# Side-chain swaps in a minibinder against an actinomycete sigma-70 factor

A surface that mixes greasy and charged side chains poses a chemical problem: a binder must cover the hydrocarbon without cutting charges off from water or a partner. The mostly helical site on this target, an RNA polymerase sigma-70 factor from Actinomycetes, set leucines and tryptophans among acidic and basic residues.

Target sequence: MTSDDRRQRFEALAPAVIDAIRRYLARRTDPATADDVLSETLLICWRRLDEMPGEHLPWAYGVARRCLANAERAHRRQERLAVRIAALDGFVVAPPEPADDELAAAMAGLRGEDAEILRLWAWEDLAPAQIAAVLGITANATSIRLHRAKQRLRDELRKTGAAAGHEESTEGRRP

Starting minibinder, 81 residues: DDSVADRIEDAIPALESGRRRRRREGDDDSDDLFRLALRRLRRALRRARDDGDDDDDRAERILFAALDFAAFVFALLFKPA

Computed backbone of the complex, before any changes:
Amino acid sequence: MTSDDRRQRFEALAPAVIDAIRRYLARRTDPATADDVLSETLLICWRRLDEMPGEHLPWAYGVARRCLANAERAHRRQERLAVRIAALDGFVVAPPEPADDELAAAMAGLRGEDAEILRLWAWEDLAPAQIAAVLGITANATSIRLHRAKQRLRDELRKTGAAAGHEESTEGRRP
Amino acid sequence: DDSVADRIEDAIPALESGRRRRRREGDDDSDDLFRLALRRLRRALRRARDDGDDDDDRAERILFAALDFAAFVFALLFKPA
């Protein structure tokens, strides 16, 4: 493939990939990390353009997932260093403000990969075969795990909903 | 044209109407989760409006988080496997 052909092909697919990956990252991480991971993902998509299949979005999600995992490992290392420095100075670094996130709480009991299966299915609107391609597992395993994970999440959300309903009885109502 | 808050506020009556219709048709099984999603959307509207600072970025993040929660719950309820 000539250099002009590669550029033309990438320019044709890039808007859809950028849009999809930006939304994917916005749902999973903070804006600064999302921008860095998006840039890295696009660079890899450019470098490995000849390997990209016709159904390019699941492949690009797979790249973004790996880039995000790398960025999260680096972030955790930096956080550990900052805590150590603060401890040496006698300061305690306060954790980030917790989000009131019923979904995160309900997913806490799931394996990390099962939670990601659910997210890819619900938010990225992927079929089990496409999810399998993103995660590097079989489509059959994905289907079975998705089915189980959906039921577990329903049950966990009902537990959270019961708790929230109790608080709602003491809170004003919106019509 | 409209802010995210305005779009959410406008959608709530239609979502509530759909919920009532499904209950009349005997579909009570999903009602508790549907109500949870609606409560999250209403709570986000209050928090975004009660931000005493004109921090539009924070308000927008609150609203998008609630939309992502609601979309997930609605997929769980209504999207086939």
């Amino acid at each position: 493939m000539t250099s002009d052909d590669r550029r033309q092909r990438f320019e044709a697919l890039a808007p859809a990939v950028i849009d999809a990956i930006r939304r994917y990252l916005a749902r999973r991480t903070d804006p600064a990390t999302a921008d860095d991971v998006l840039s890295e993902t696009l660079l890899i998509c450019w470098r490995r353009l000849d390997e990209m299949p016709g159904e390019h979005l699941p492949w690009a999600y797979g790249v973004a997932r790996r880039c995000l995992a790398n960025a999260e490992r680096a972030h955790r290392r930096q956080e550990r260093l900052a805590v150590r420095i603060a401890a040496l100075d006698g300061f305690v670094v306060a954790p980030p403000e917790p989000a009131d996130d019923e979904l995160a709480a309900a997913m806490a009991g799931l394996r990390g990969e099962d939670a990601e299966i659910l997210r890819l299915w619900a938010w990225e609107d992927l079929a089990p075969a496409q999810i399998a391609a993103v995660l590097g597992i079989t489509a059959n395993a994905t289907s079975i795990r998705l089915h189980r994970a959906k039921q577990r999440l329903r049950d966990e959300l009902r537990k959270t909903g019961a708790a929230a309903g109790h608080e709602e009885s003491t809170e004003g109502r919106r019509p | 044209d409209d802010s995210v808050a305005d779009r959410i506020e406008d959608a709530i009556p239609a979502l509530e109407s759909g919920r009532r219709r499904r209950r009349r048709e005997g579909d009570d099984d999903s009602d508790d989760l549907f109500r949870l999603a609606l409560r999250r959307l209403r709570r986000a509207l209050r928090r975004a409006r009660d931000d005493g600072d004109d921090d539009d970025d924070r308000a927008e993040r609150i609203l998008f988080a609630a939309l992502d929660f609601a979309a997930f719950v609605f997929a769980l309820l209504f999207k086939p496997a």

All structures here were computed, and outcomes reflect predicted interface scores, not measured affinities. Each round altered the template, meaning the best design so far. Swapped residues always belong to the binder, and their contact partners to the target.

Round 1. Valine went in place of Leu45, which had no lasting contact, and tyrosine in place of Phe69, which lay against the target's Glu102, Leu103 and Leu157. The pair was predicted to diminish binding sharply. No reliable complex emerged. A hydroxyl may sit badly between leucines, though Val45 could also have disturbed the binder's fold.

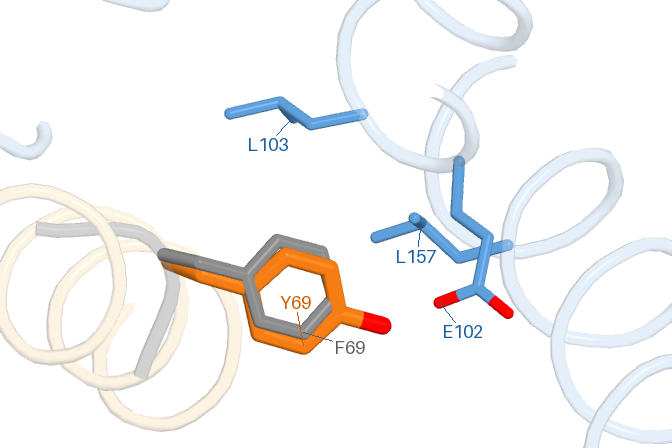
Tyrosine in place of Phe69 near Glu102, Leu103 and Leu157, with the old side chain gray, the new one orange and target residues blue. Throughout, dashed lines are the polar contacts of just the one model drawn; only those that persist from model to model count as bonds in the text.

Round 2. Alanine replaced Arg39, which hydrogen-bonded to the target's Gly161 backbone, touched Ala164 and paired with Glu168. Aspartate replaced Ala81, which grazed Trp121 and Lys150. This design was predicted to bind more tightly and became the template. Asp81 formed a salt bridge with Lys150, perhaps outweighing the loss of Arg39's contacts and of the bridge from binder Asp32 to target Arg158.

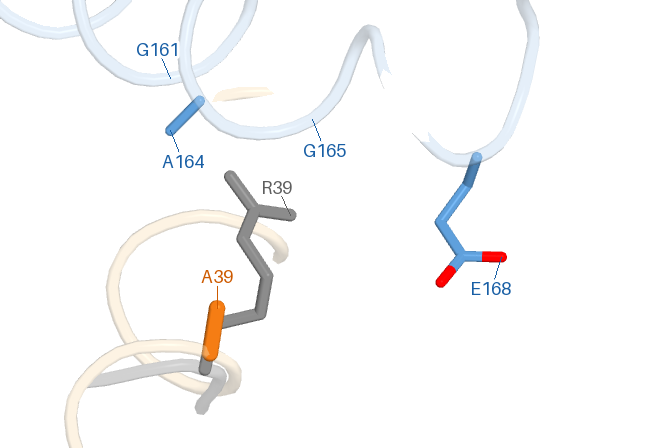
Alanine in place of Arg39, beside Gly161, Ala164 and Glu168.

Round 3. Valine took the place of Phe69, and tyrosine that of Phe72, which filled a pocket lined by the target's Leu103, Met107, Leu118, Arg119, Ala122, Trp123 and Leu153. The result was far inferior by the score, with no dependable pose. Valine may have left a gap, or tyrosine may have buried an unpartnered hydroxyl.

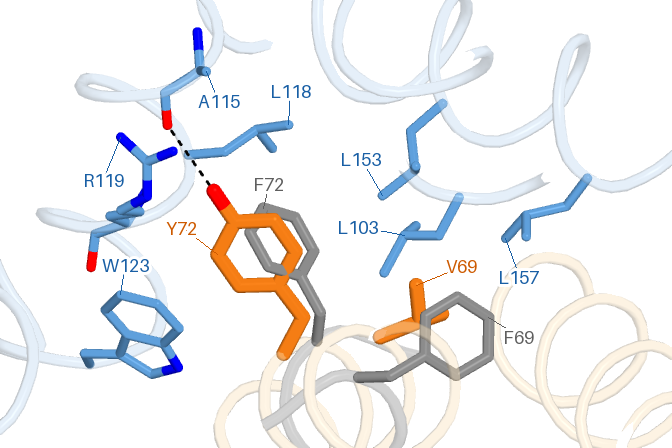
Tyrosine in place of Phe72 and valine in place of Phe69, with Leu103, Leu118, Trp123 and Leu157.

Round 4. Isoleucine stood in for both Leu36, which rested on the target's Leu157 and Gly161, and the pocket residue Phe72. These swaps were expected to hurt badly, and the binder could not be placed with confidence. Isoleucine is greasy but branches next to the backbone, a shape that may not have suited the pocket.

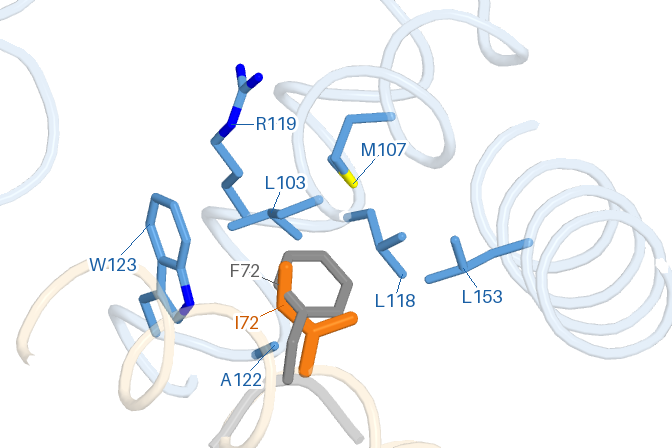
Isoleucine in place of Phe72, amid Leu103, Met107, Leu118 and Trp123.

Round 5. Isoleucine again replaced Leu36, beside Leu157, while methionine replaced Phe72 in the pocket. The score was about level, so the template stayed. Both newcomers kept their predecessors' contacts. Only position 72 differed from round 4, which tied that drop to Ile72; methionine's longer, flexible chain probably fitted where isoleucine could not.

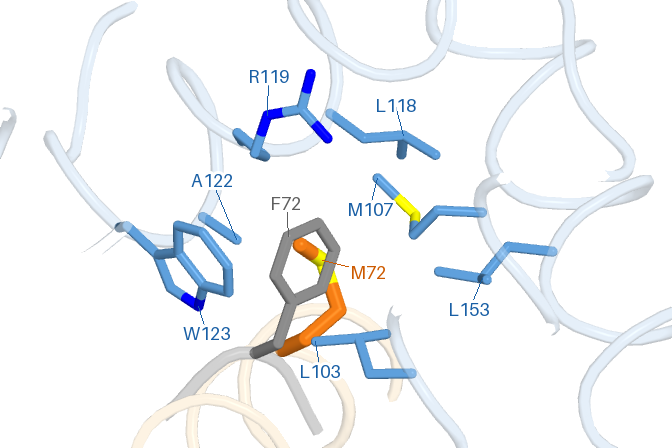
Methionine in place of Phe72, amid Leu103, Met107, Leu118 and Trp123.

Round 6. Glutamine replaced Leu36, beside Leu157, and isoleucine replaced Ala75, which met the target's Trp121 and Ala122. Glutamate replaced Leu76, which lay along Trp121, Lys150, Leu153 and Arg154, and tryptophan replaced Asp81, the partner of Lys150. Predicted binding was much weaker, and no convincing pose remained. Polar groups on greasy surfaces, crowding and a lost salt bridge were all plausible causes.

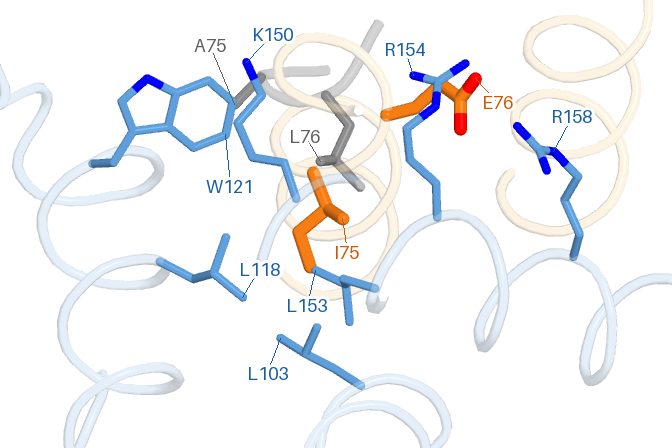
Glutamate in place of Leu76 and isoleucine in place of Ala75, laid onto the earlier pose near Trp121, Lys150, Leu153 and Arg154.

Round 7. Proline went in place of Val4, which had no regular partner, and histidine in place of Ser30, which brushed the target's Arg154. Asparagine replaced Asp68, against Arg27 and Trp123, and methionine replaced Phe72 in the pocket. The set was predicted to boost binding, and all four were carried forward. Asn68 and Met72 preserved the old contacts, His30 hydrogen-bonded to Arg158, and the binder's Asp32 regained its bridge to that arginine. This firmer hold may have offset contacts lost at the target's Asp100, though no swap could be credited alone.

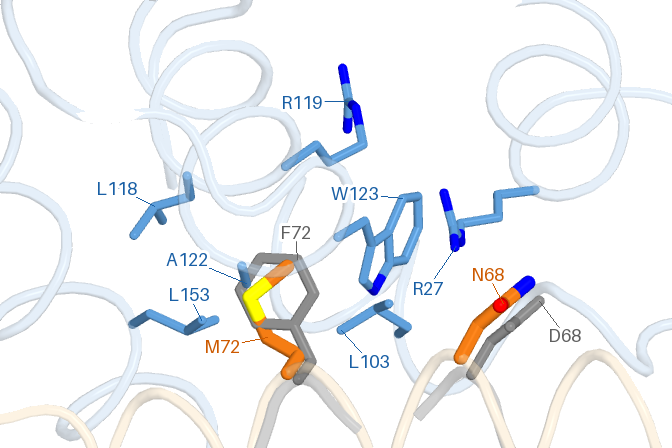
Methionine in place of Phe72 and asparagine in place of Asp68, with Arg27, Leu103, Leu118 and Trp123.

Round 8. Glutamine replaced His30, the hydrogen-bond partner of Arg158, and tyrosine replaced Arg58, which skimmed the target's Glu97. Predicted binding hardly moved, and neither swap was kept. Both new residues made only glancing contact, and binder Asp32 lost its salt bridge, suggesting that these links to Arg158 were individually modest.

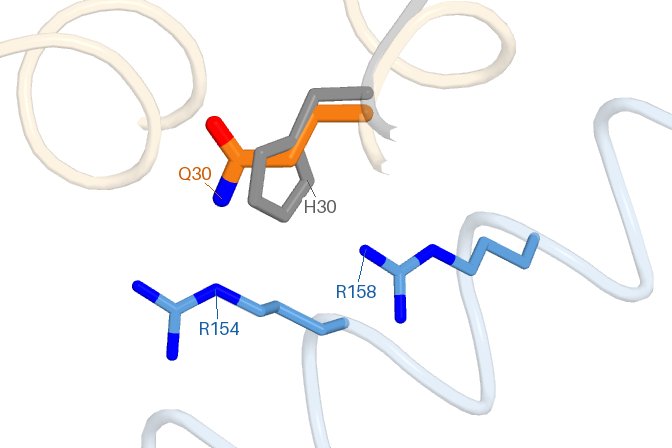
Glutamine in place of His30, near Arg154 and Arg158.

Round 9. Histidine replaced Arg40, which paired with the target's Glu102, and isoleucine replaced Asn68, against Arg27 and Trp123. Valine replaced Met72 in the pocket, and methionine replaced Val73, at the edge of Leu157. The combination was expected to hurt severely and gave no trustworthy complex. Short, branched valine echoed Ile72, but losing Arg40's charge or Asn68's polarity could also have mattered.

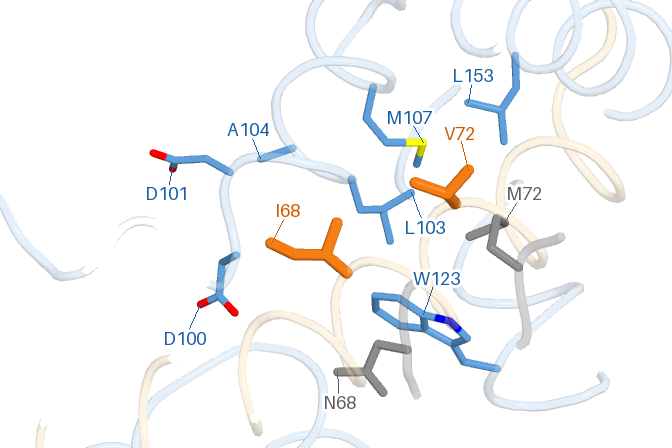
Valine in place of Met72 and isoleucine in place of Asn68, laid onto the earlier pose near Leu103, Met107 and Trp123.

Round 10. Glutamate took the place of Asp32, salt-bridged to Arg158, and phenylalanine returned in place of Met72 in the pocket. By the score, this variant was greatly inferior, and its pose was uncertain. The contacts offered no explanation: phenylalanine had served in earlier templates, and glutamate kept the negative charge.

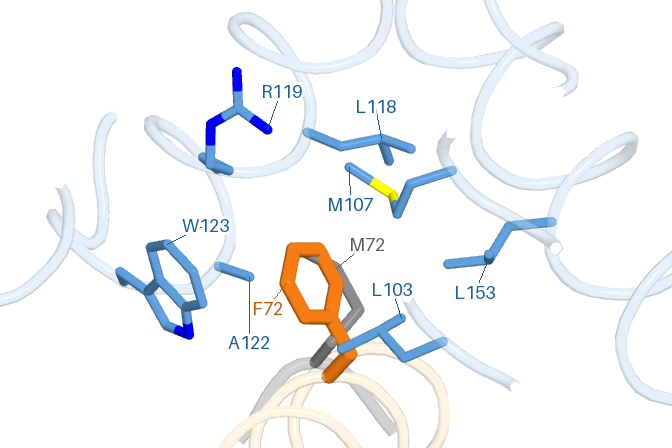
Phenylalanine in place of Met72, amid Leu103, Met107, Leu118 and Trp123.

Round 11. Methionines replaced Phe64, which touched the target's Ala26 and Arg27, and Phe69, against Glu102, Leu103 and Leu157. Leucine replaced Ala71, barely reaching Trp123, and threonine replaced Lys79, which bonded to Trp121's backbone and paired with Asp125. Together they were predicted to diminish binding greatly. Leu71 settled against Trp123, but Met64 lost contact, Met69 let go of Glu102, and Thr79 only leaned on Trp121. The added packing apparently could not cover those losses.

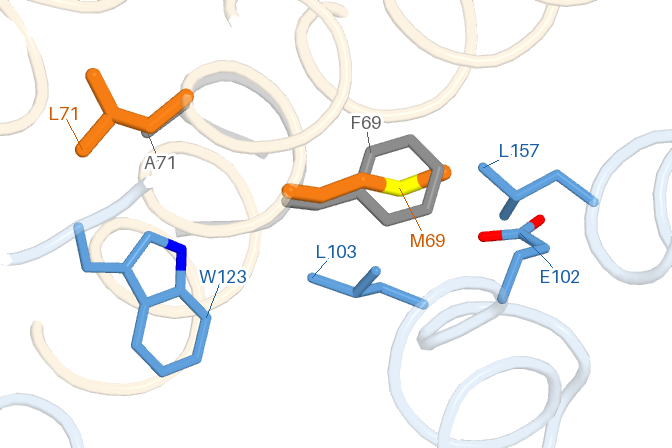
Methionine in place of Phe69 and leucine in place of Ala71, with Glu102, Leu103, Trp123 and Leu157.

Round 12. Alanine went in place of Leu36, on Leu157, and leucine in place of Phe64, on Ala26 and Arg27. The score was essentially unchanged, as was the template. Ala36 touched the target's Thr160 instead, and Leu64 made no persistent contact. Neither position seemed to need its bulk, which pointed to the other swaps in round 11.

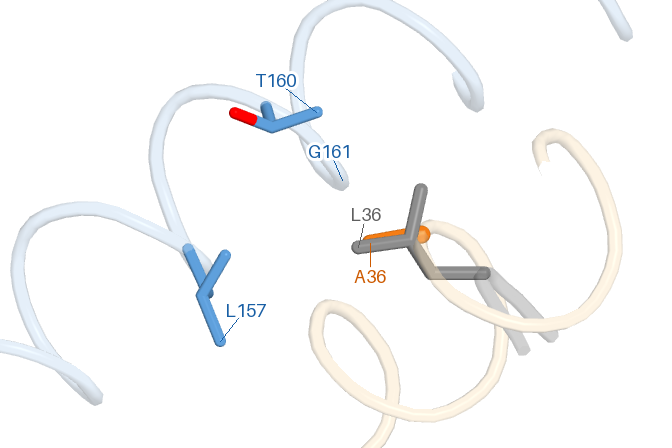
Alanine in place of Leu36, beside Leu157, Thr160 and Gly161.

Round 13. Tryptophan replaced Asp29, whose backbone hydrogen-bonded to Arg158, and glutamate replaced Ala75, against Trp121 and Ala122. The variant was predicted to bind far more weakly. It took a different pose, with Trp29 on the target's Glu11, Ala14, Pro15 and Ile18, and Glu75 on Trp46. A charge may have been unwelcome in alanine's snug spot, or the new ring may have favored another surface.

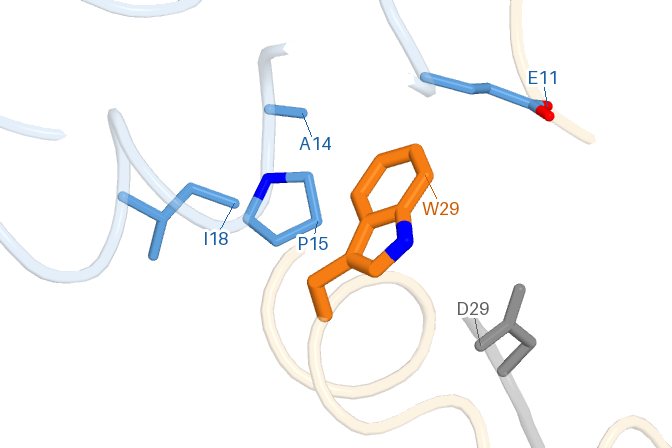
Tryptophan in place of Asp29, with the old binder laid onto the new pose near Glu11, Ala14, Pro15 and Ile18.

Round 14. Glutamate replaced Ile62, which had no stable target contact, and aspartate replaced Lys79, the partner of Trp121 and Asp125. The swaps were expected to hurt substantially. Asp79 traded Asp125 for salt bridges to Lys150 and Arg154, while the binder's His30 and Asp32 lost hold of Arg158. The reversed charge may have shifted the binder, or Glu62 may have unsettled its core.

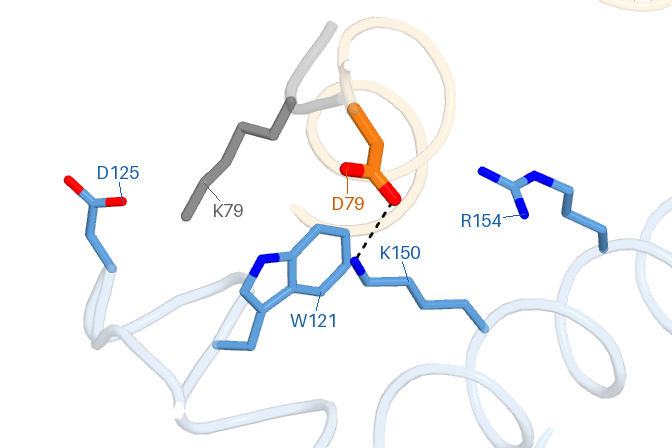
Aspartate in place of Lys79, among Trp121, Asp125, Lys150 and Arg154.

Round 15. Lysine stood in for Arg40, paired with Glu102, and glycine for Met72 in the pocket. Modelled binding fell steeply, leaving no credible pose. Lysine kept the charge, so glycine was the likelier cause: it would empty the pocket and loosen the helix.

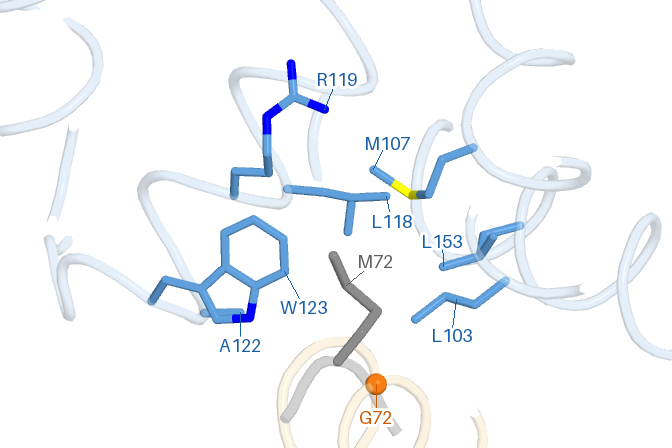
Glycine in place of Met72, amid Leu103, Met107, Leu118 and Trp123.

Round 16. Tryptophan replaced Leu33, which lay on Leu157, and isoleucine replaced Ala65, which grazed the target's Asp100. This design was markedly inferior by the score. Trp33 reached Arg154 as well as Leu157, and Ile65 met Asp101, but the binder's Asp29, His30 and Asp32 all lost contacts with Arg158. The added bulk may have pried that loop region away.

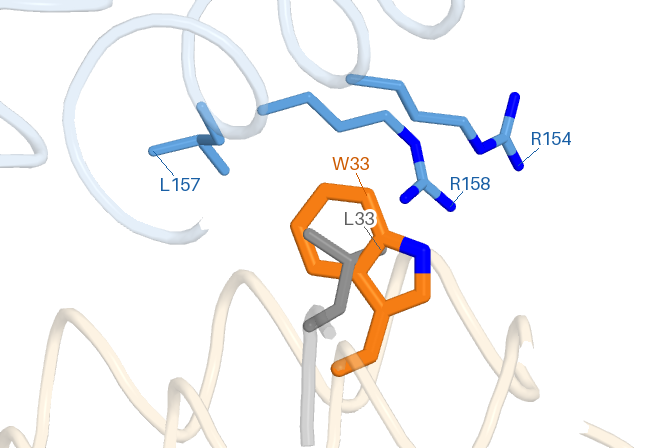
Tryptophan in place of Leu33, beside Arg154, Leu157 and Arg158.

Round 17. Phenylalanine went in place of Val73, at the fringe of Leu157, and tryptophan in place of Ala75, against Trp121 and Ala122. Much weaker binding was predicted, with no settled pose. The large rings probably lacked room between the two proteins.

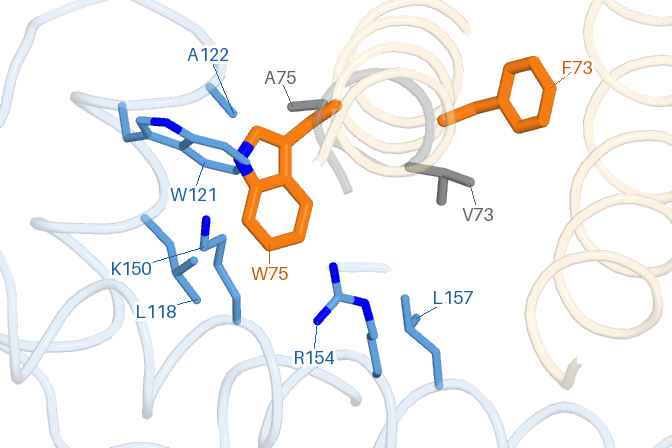
Phenylalanine in place of Val73 and tryptophan in place of Ala75, laid onto the earlier pose near Trp121, Ala122 and Leu157.

Round 18. Isoleucine replaced Leu36, on Leu157, and valine replaced Ala48, which had no consistent target contact. The pair was predicted to boost binding and was kept. Ile36 touched Gly161 as well as Leu157, and the binder's Lys79 drew against Asp125, although binder Leu76 lost a backbone hydrogen bond to Arg154. Val48 stayed out of contact. Since Ile36 had brought no gain in round 5, its new context or an indirect effect of Val48 may have mattered.

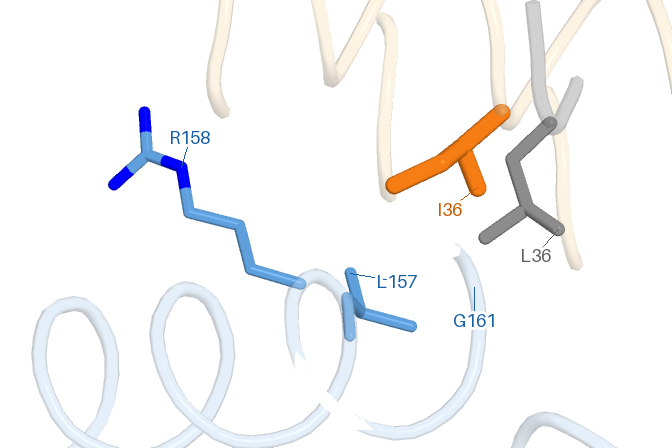
Isoleucine in place of Leu36, beside Leu157, Arg158 and Gly161.

That design was the best overall, far superior to the start by the score and with a confidently modelled interface. It carried Pro4, His30, Ile36, Ala39, Val48, Asn68, Met72 and Asp81.

Final sequence: DDSPADRIEDAIPALESGRRRRRREGDDDHDDLFRIALARLRRALRRVRDDGDDDDDRAERILFAALNFAAMVFALLFKPD

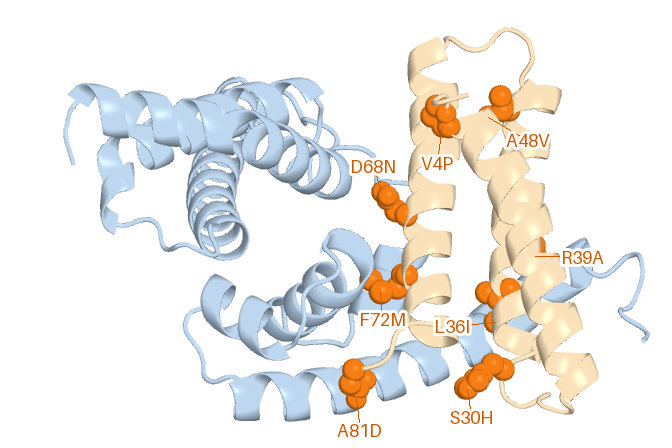
The final complex, with the target pale blue, the binder pale orange and side chains that differ from the start as orange spheres.

The predictions favor a greasy center on the binder's third helix. Position 72 suited methionine or, in the earlier templates, phenylalanine, filling the pocket around the target's Leu103, Met107 and Leu118. Beside it, the favored designs kept binder Phe69 on the target's leucines, Leu76 along Leu153 and a small Ala75 against Trp121. On the second helix, Leu33 and Ile36 covered the target's Leu157, with some latitude at 36.

Around that center, the predictions favor complementary polar groups: binder Lys79 for target Asp125, Asp81 for Lys150, Arg40 and Arg43 for Glu102, Asn68 for Arg27 and Trp123, and Asp29, His30 and Asp32 for Arg158. They disfavor isoleucine at 72 most directly. Valine, glycine or tyrosine there, bulk at 33, 73 or 75, and acids at 75, 76 or 79 also look worth avoiding, although each was tested only alongside other swaps.